Q: Which surface of the target, Myxoctovirus p18, does this nanobody cover?

Target: MTCIGIHVTASGMRTATKALRLDASEVQRVANLRWAKGRGLADFTGPVEDYLLKSARLFHTTPRLHGRQVWWFGPSKCGSMALVYVELLSRPLWERHLAELAAAQS

Starting nanobody: EVQLVESGGGLVQPGGSLRLSCVGSGRFFEAFDVGWYRQAPGQEPEFLARITPDGSTNYADSVKGRFTISRDLAKSTVYLQMDYLKPEDTAVYYCNAYNEYMNYEAWGQGTQVTVSS

Predicted starting complex, target first:
């Protein structure tokens, strides 16, 4: 079976609407966008990378980020990706990322 | 890792009731289906009930109408209310967390339920 677009699981829907105040009618479109355009694990270093890697390895999930939004995707039985969880990076982790970017640009 | 701890087992008379609890911890726990299984000595494990993150439930025919699964996401806890208990309900009861999109499964250590007069 082949899915078209991201499969939004019940937990993906719930966490996206809860964490982001996103209207449920928009979650499918935004999930597709985040999978296609979100920043990947390779875009991060240090404590943020460590945080993302731990979950990615343990649960076989792939993160896509937009700002502080972390959209977590897992493999679907239909051969595409499924949105399983959405969260916001904590302010401390995000501030560390910004500080690392500033240091790398100097 | 996901860790599950069952509690609420014990000795109860036929016709009695028990409420089992499964307290979960770890990353993404609220995204897992949580189920209850039981196993009596010398027998195969038996599925009893499952609840999804959105609250959908599924029951084995053998317990439908007597057992009720529920979930409190804020407390990271899943309950199994068992009514009209019979001696054949005697077993170790296990909590299970599963998410097919993470290819991940975790089990608790179990809690003993004994139904005897």
């Amino acid at each position: 079976m082949t899915c078209i677009g991201i499969h939004v699981t019940a937990s993906g829907m719930r966490t996206a609407t809860k964490a982001l105040r996103l209207d449920a009618s928009e979650v499918q479109r935004v999930a597709n966008l985040r999978w296609a355009k979100g920043r990947g694990l390779a875009d991060f270093t240090g404590p943020v990378e460590d945080y993302l890697l731990k979950s990615a390895r343990l649960f076989h999930t792939t993160p896509r980020l937009h700002g502080r939004q972390v959209w977590w995707f897992g493999p679907s039985k239909c051969g595409s990706m499924a949105l399983v969880y959405v969260e916001l990076l904590s302010r401390p982790l995000w501030e560390r990322h910004l500080a690392e970017l500033a240091a790398a640009q100097s | 890792e996901v860790q599950l701890v069952e509690s609420g087992g014990g000795l109860v008379q036929p016709g009695g009731s028990l409420r089992l609890s499964c307290v979960g911890s770890g990353r993404f726990f609220e995204a897992f289906d949580v189920g209850w299984y039981r196993q009596a000595p010398g027998q195969e494990p038996e599925f009893l009930a499952r609840i999804t993150p959105d609250g959908s439930t599924n029951y084995a025919d053998s317990v439908k109408g007597r057992f009720t699964i529920s979930r409190d996401l804020a407390k990271s806890t899943v309950y199994l209310q068992m009514d009209y208990l019979k001696p054949e309900d005697t077993a170790v009861y296990y909590c299970n967390a599963y998410n097919e999109y993470m290819n991940y499964e975790a089990w608790g250590q179990g809690t003993q339920v004994t139904v005897s007069s």

A: It covers two helical stretches, around the target's Ser11 and Phe59, and the neighboring strands and loops. Numbering is sequential along each chain, with no antibody scheme. All structures and binding outcomes here are computed, not measured.

Q: The first step changes binder Arg27 to Gln, Phe28 to Trp, Asp54 to Gly and Asn103 to Ser. On the target, Arg27 pairs with Glu87, Phe28 lies against Ser55, Phe59, Trp72 and Tyr85, Asp54 touches Ala10, and Asn103 grazes His60. Is this worth ordering?

A: Predicted binding improves, making it the template, the best design so far. Gln27 loses the salt bridge, Gly54 lets go, and Ser103 settles against target His60. Trp28 may fill the same aromatic patch more fully, but no substitution is isolated.

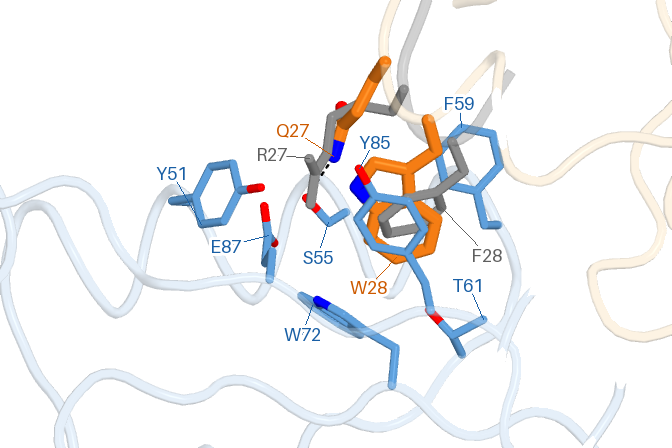
Phe28 to Trp and Arg27 to Gln near target Phe59, Trp72 and Glu87, with old side chains gray, new ones orange and target residues blue. Here and below, any dashes link polar atoms that lie close in one sampled model; only those that persist from model to model count as bonds in the text.

Q: Binder Tyr104, in CDR3, rests on target Leu58 and Phe59. Would Tyr104 to Phe bind better or worse?

A: Worse, as modelled, so Tyr stays. Phe104 keeps Phe59 but loses Leu58, suggesting that the hydroxyl extends or positions the ring.

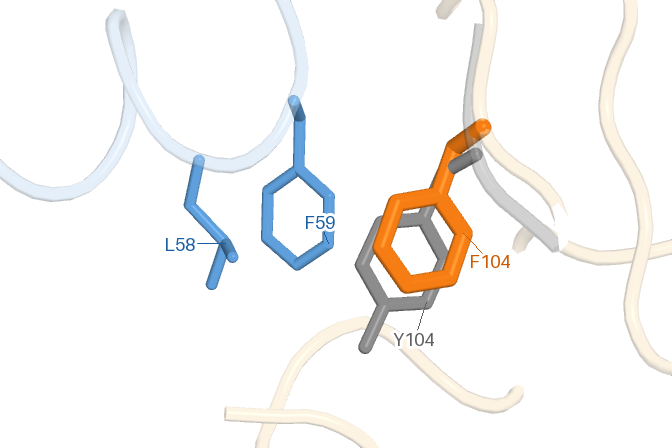
Tyr104 to Phe beside target Leu58 and Phe59.

Q: Binder Ala31 touches target Tyr85, and Pro53 touches target Ser11. True or false: Ala31 to Gln with Pro53 to Ile favors binding.

A: False; the prediction is far worse, with no reliable pose. Either larger side chain might crowd the interface.

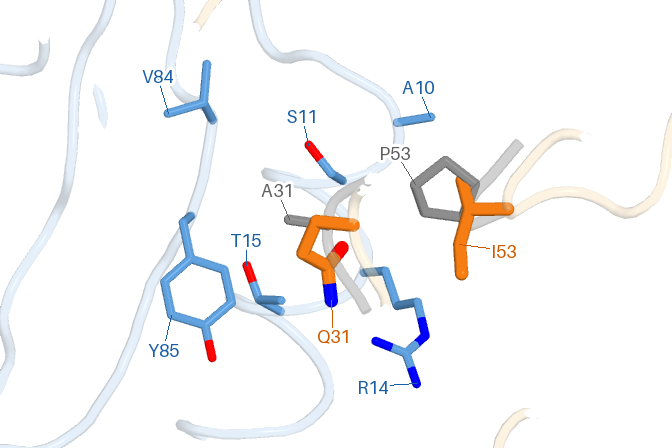
Ala31 to Gln and Pro53 to Ile near target Ser11 and Tyr85.

Q: Should I order Gln27 to Arg, Phe32 to Leu, Gly54 to Gln and Ser103 to Thr? Binder Gln27 hydrogen-bonds to target Ser55, Phe32 meets target Phe59, Gly54 is free, and Ser103 touches target His60.

A: Expected binding drops sharply. Arg27 regains target Glu87, while Gln54 and Thr103 hydrogen-bond to target Ala10 and His60. Leu32, however, leaves Phe59, and that lost aromatic contact may outweigh the polar gains.

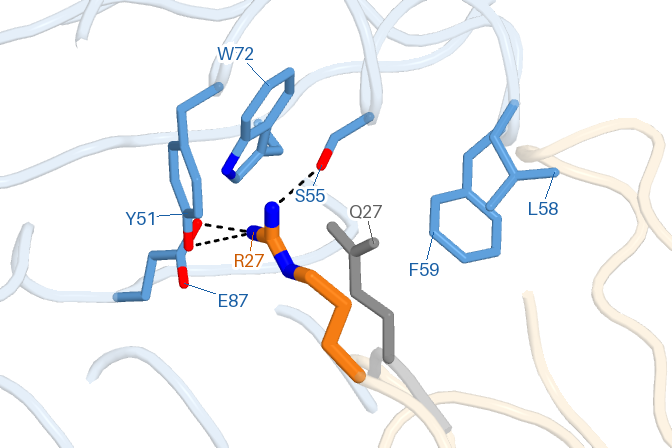
Gln27 to Arg near target Tyr51, Ser55 and Glu87.

Q: What about Trp28 to Phe, Asn99 to Asp, Met102 to Phe and Ser103 to Asn? On the target, Trp28 covers the aromatic patch, Asn99 hydrogen-bonds to Ser11, Met102 spans Phe59 and Val84, and Ser103 meets His60.

A: Far worse in the prediction, without a credible complex. The starting binder docks with Phe28 and Asn103, so suspicion falls on Asp99's charge or Phe102's rigid bulk.

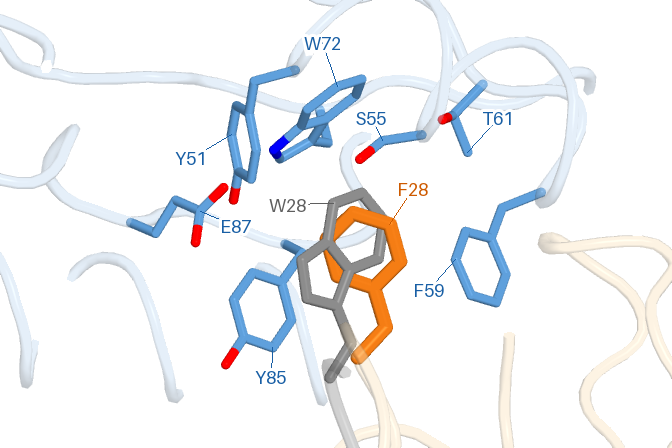
Trp28 to Phe among target Phe59, Trp72 and Tyr85.

Q: Binder Phe32, in CDR1, contacts target Phe59. True or false: Phe32 to Glu helps.

A: False; predicted binding falls steeply, and no dependable pose remains. A carboxylate is probably a poor partner for that nonpolar ring.

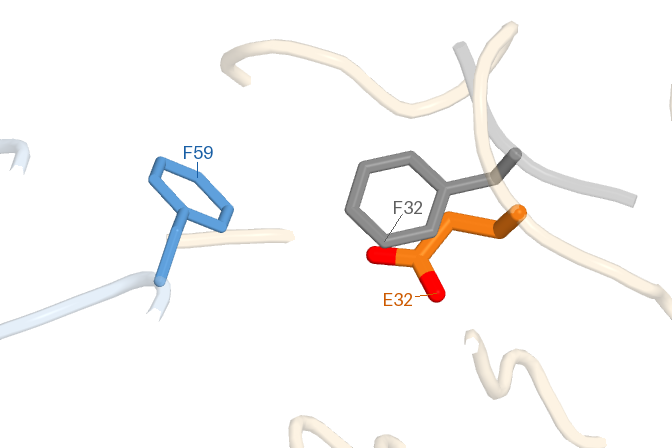
Phe32 to Glu beside target Phe59.

Q: Would you order Gly54 to Asn, Tyr101 to Leu, Met102 to Trp and Tyr104 to Gln? Binder Gly54 is free. On the target, Tyr101 hydrogen-bonds to His7 and touches Thr9, Ser76, Ala82 and Val84, while Met102 and Tyr104 share Phe59.

A: Modelled binding is far worse, with no convincing placement. Reshaping three CDR3 contact residues together plausibly spoils the loop's fit.

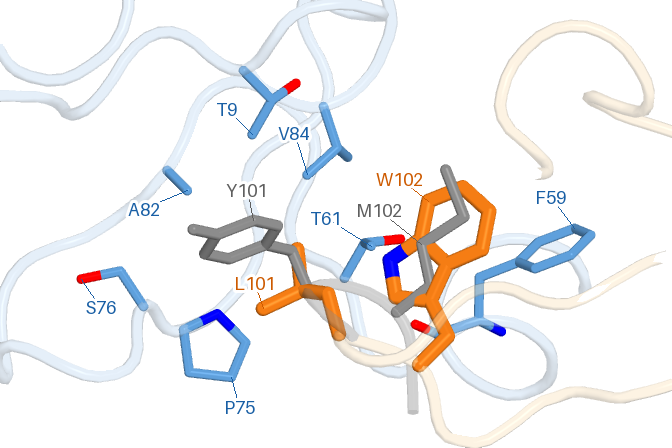
Tyr101 to Leu and Met102 to Trp near target Thr9, Phe59 and Val84.

Q: Better or worse after Trp28 to Ile, Glu30 to Asp, Ala31 to Ile and Glu100 to Leu? Binder Trp28, Glu30 and Ala31 all touch target Tyr85, Glu30 also pairs with target Lys18, and Glu100 brushes target Lys77.

A: Much worse, the prediction says, and the pose is uncertain. Losing Trp28's broad ring and shortening the acid could both hurt.

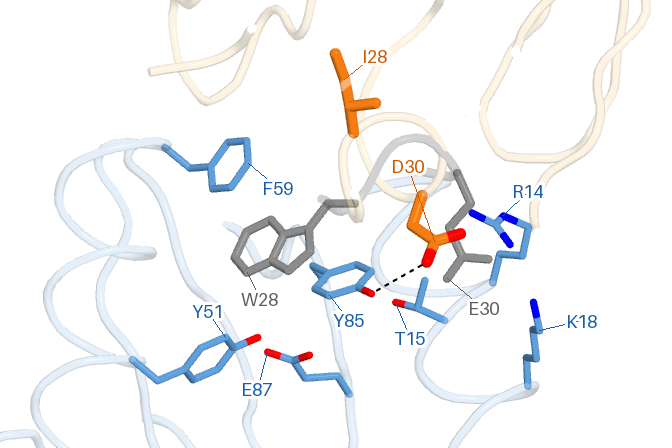
Glu30 to Asp and Trp28 to Ile near target Lys18, Phe59 and Tyr85.

Q: True or false: Phe32 to Glu, Pro53 to Trp, Tyr101 to His and Met102 to Tyr favor binding. On the target, Phe32 and Met102 meet Phe59, Pro53 meets Ser11, and Tyr101 reaches His7.

A: False; computed binding is far poorer, with no trustworthy pose. Glu32 does that alone, so this says little about the others.

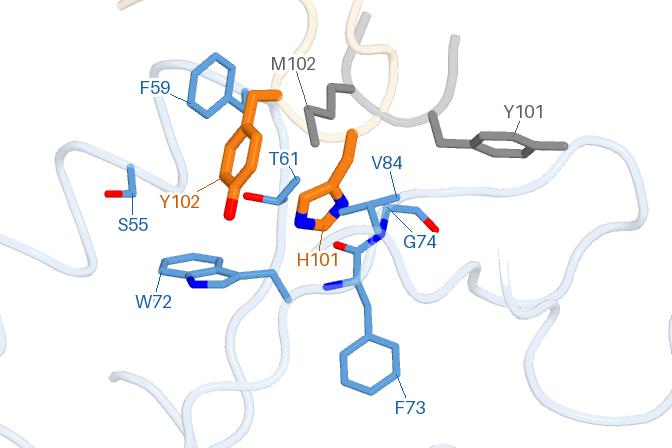
Tyr101 to His and Met102 to Tyr, overlaid on the earlier design's pose, near target Phe59, Trp72 and Val84.

Q: Binder Pro53, in CDR2, leans on target Ser11. Is Pro53 to Asp one to order?

A: Predicted binding improves, and this becomes the template. Asp53 hydrogen-bonds to Ser11's side chain and backbone, and through its own backbone to target Arg14, which binder Glu30 now pairs with. A short acid seems to suit this polar, positively charged spot.

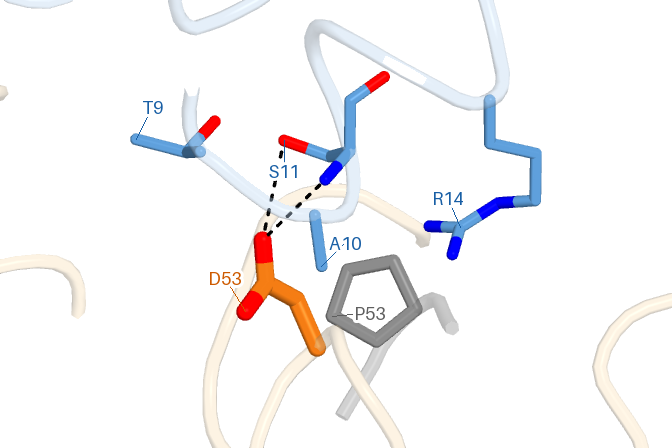
Pro53 to Asp beside target Ser11 and Arg14.

Q: Binder Tyr101 fills the site between target His7 and Val84, and Ser103 touches target His60. Better or worse with Tyr101 to Gln and Ser103 to Leu?

A: Far worse, as computed. Leu103 retains His60, but Gln101 keeps only Val84, so the vacated tyrosine site is the likelier cause.

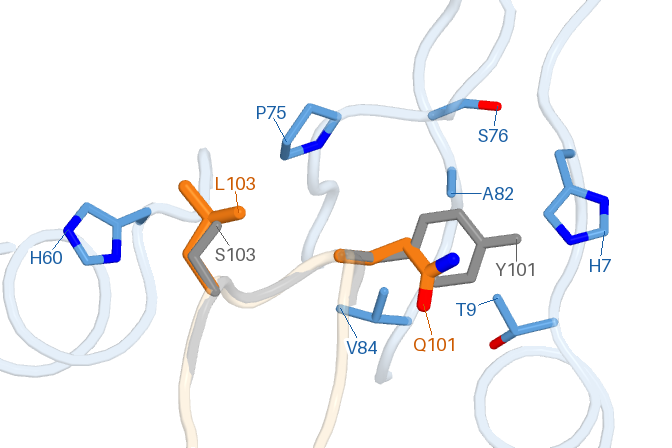
Tyr101 to Gln and Ser103 to Leu near target His7, His60 and Val84.

Q: Binder Ala31 now skims target Ser11, Val84 and Tyr85, and Ser103 meets target His60. True or false: Ala31 to Arg with Ser103 to Thr helps.

A: False; expected binding drops greatly, leaving no clear pose. Thr103 docks in an earlier variant, so Arg31 may be too large for its space.

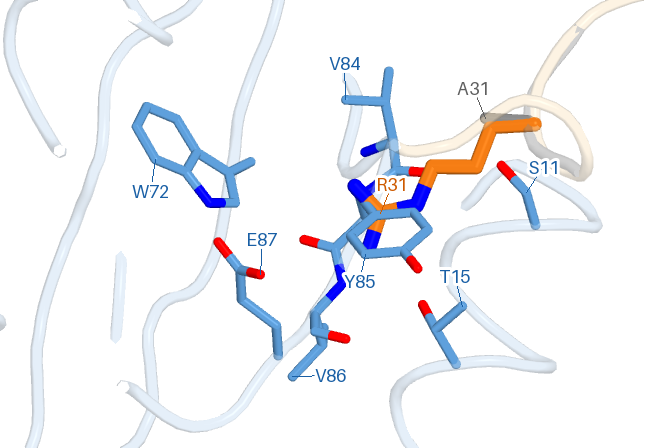
Ala31 to Arg, overlaid on the earlier design's pose, near target Ser11, Val84 and Tyr85.

Q: Binder Asp53 hydrogen-bonds to target Ser11 and Arg14. Should I order Asp53 to Asn?

A: Predicted binding drops, so Asp stays. Asn53 keeps the backbone-mediated bonds but loses the one to Ser11's side chain. The shapes are similar, so the missing charge probably matters.

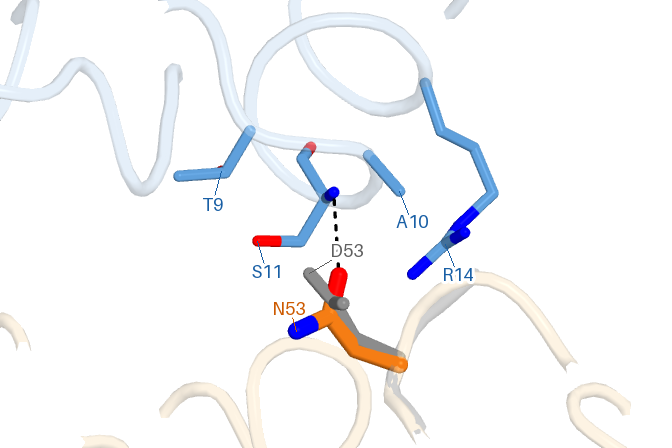
Asp53 to Asn beside target Ser11 and Arg14.

Q: How about Glu30 to Thr, Asp53 to Tyr, Tyr101 to Gln and Tyr104 to Met? On the target, both acids engage Arg14, Tyr101 reaches His7, and Tyr104 covers Leu58 and Phe59.

A: Far worse by prediction, with no settled pose. Removing both acids and both tyrosines likely weakens several anchors at once.

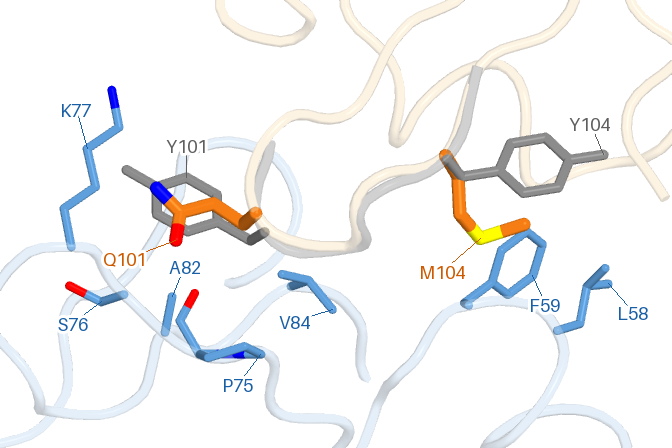
Tyr101 to Gln and Tyr104 to Met, overlaid on the earlier design's pose, near target Leu58, Phe59 and Val84.

Q: Binder Tyr98 and Asn99, in CDR3, have no lasting target contact in this template. True or false: Tyr98 to Arg with Asn99 to Ser favors binding.

A: True, as modelled, and both join the template. Neither holds the target, so the effect may be indirect, through loop shape. Binder Ser103 gains a backbone bond with target Phe59, and Gln27 and Trp28 reach target Tyr51 and Thr61, although Asp53 loses a bond to target Ser11.

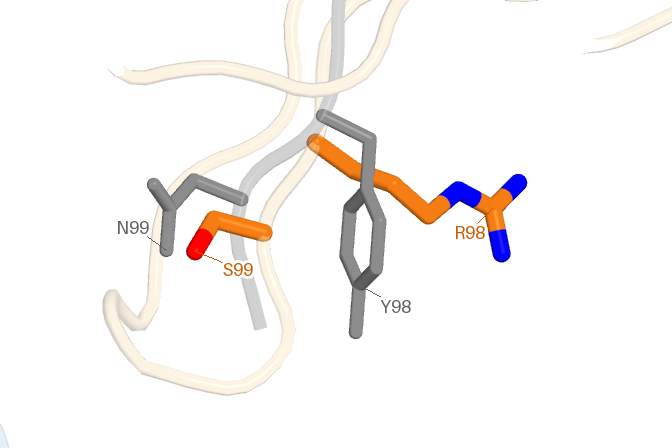
Tyr98 to Arg and Asn99 to Ser, with no target residue close enough to draw.

Q: Binder Tyr101 still touches target His7, Thr9, Ser76, Ala82 and Val84. Is Tyr101 to Met worth ordering?

A: Expected binding drops. Met101 keeps Thr9, Ala82 and Val84 but loses Ser76 and the hydrogen bond to His7. Nonpolar bulk apparently replaces only part of what tyrosine offers.

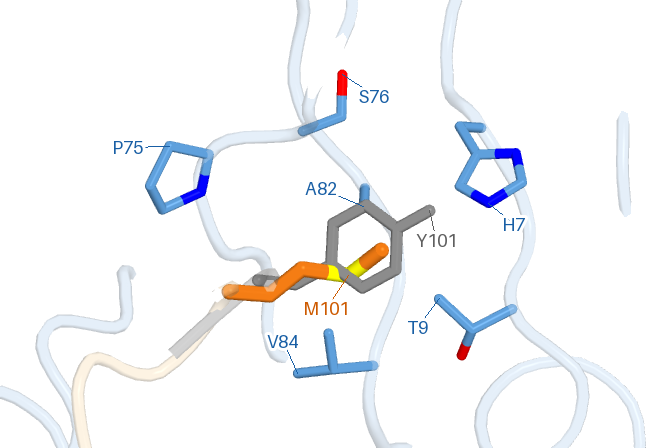
Tyr101 to Met among target His7, Thr9, Ala82 and Val84.

Q: Which design comes out best?

A: The template carrying Gln27, Trp28, Asp53, Gly54, Arg98, Ser99 and Ser103, which is predicted to bind far better than the start.

Its sequence: EVQLVESGGGLVQPGGSLRLSCVGSGQWFEAFDVGWYRQAPGQEPEFLARITDGGSTNYADSVKGRFTISRDLAKSTVYLQMDYLKPEDTAVYYCNARSEYMSYEAWGQGTQVTVSS

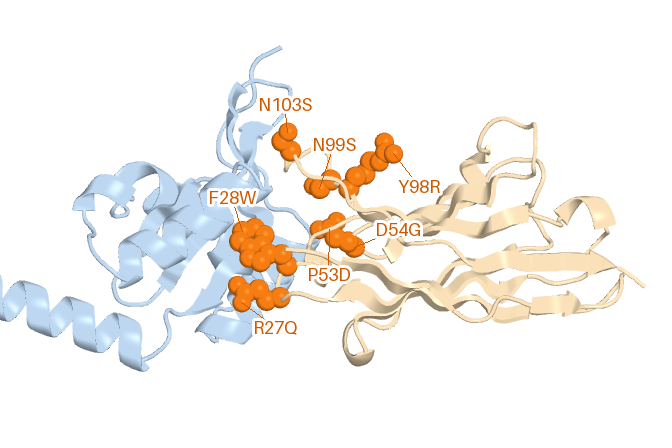
The whole final complex, with the target pale blue, the binder pale orange and side chains that differ from the start as orange spheres.

Q: What does this target want from a binder?

A: The predictions favor enclosing target Phe59 with binder Trp28, Phe32, Met102 and Tyr104, the last preferred over Phe. They favor tyrosine at binder position 101, with a ring for packing and a hydroxyl for target His7, and acids at 30 and 53 near target Ser11 and Arg14. They disfavor Glu at 32 and losing the charge at 53. Larger residues at 31 and aromatics at 102 also look risky, though those appear only alongside other substitutions.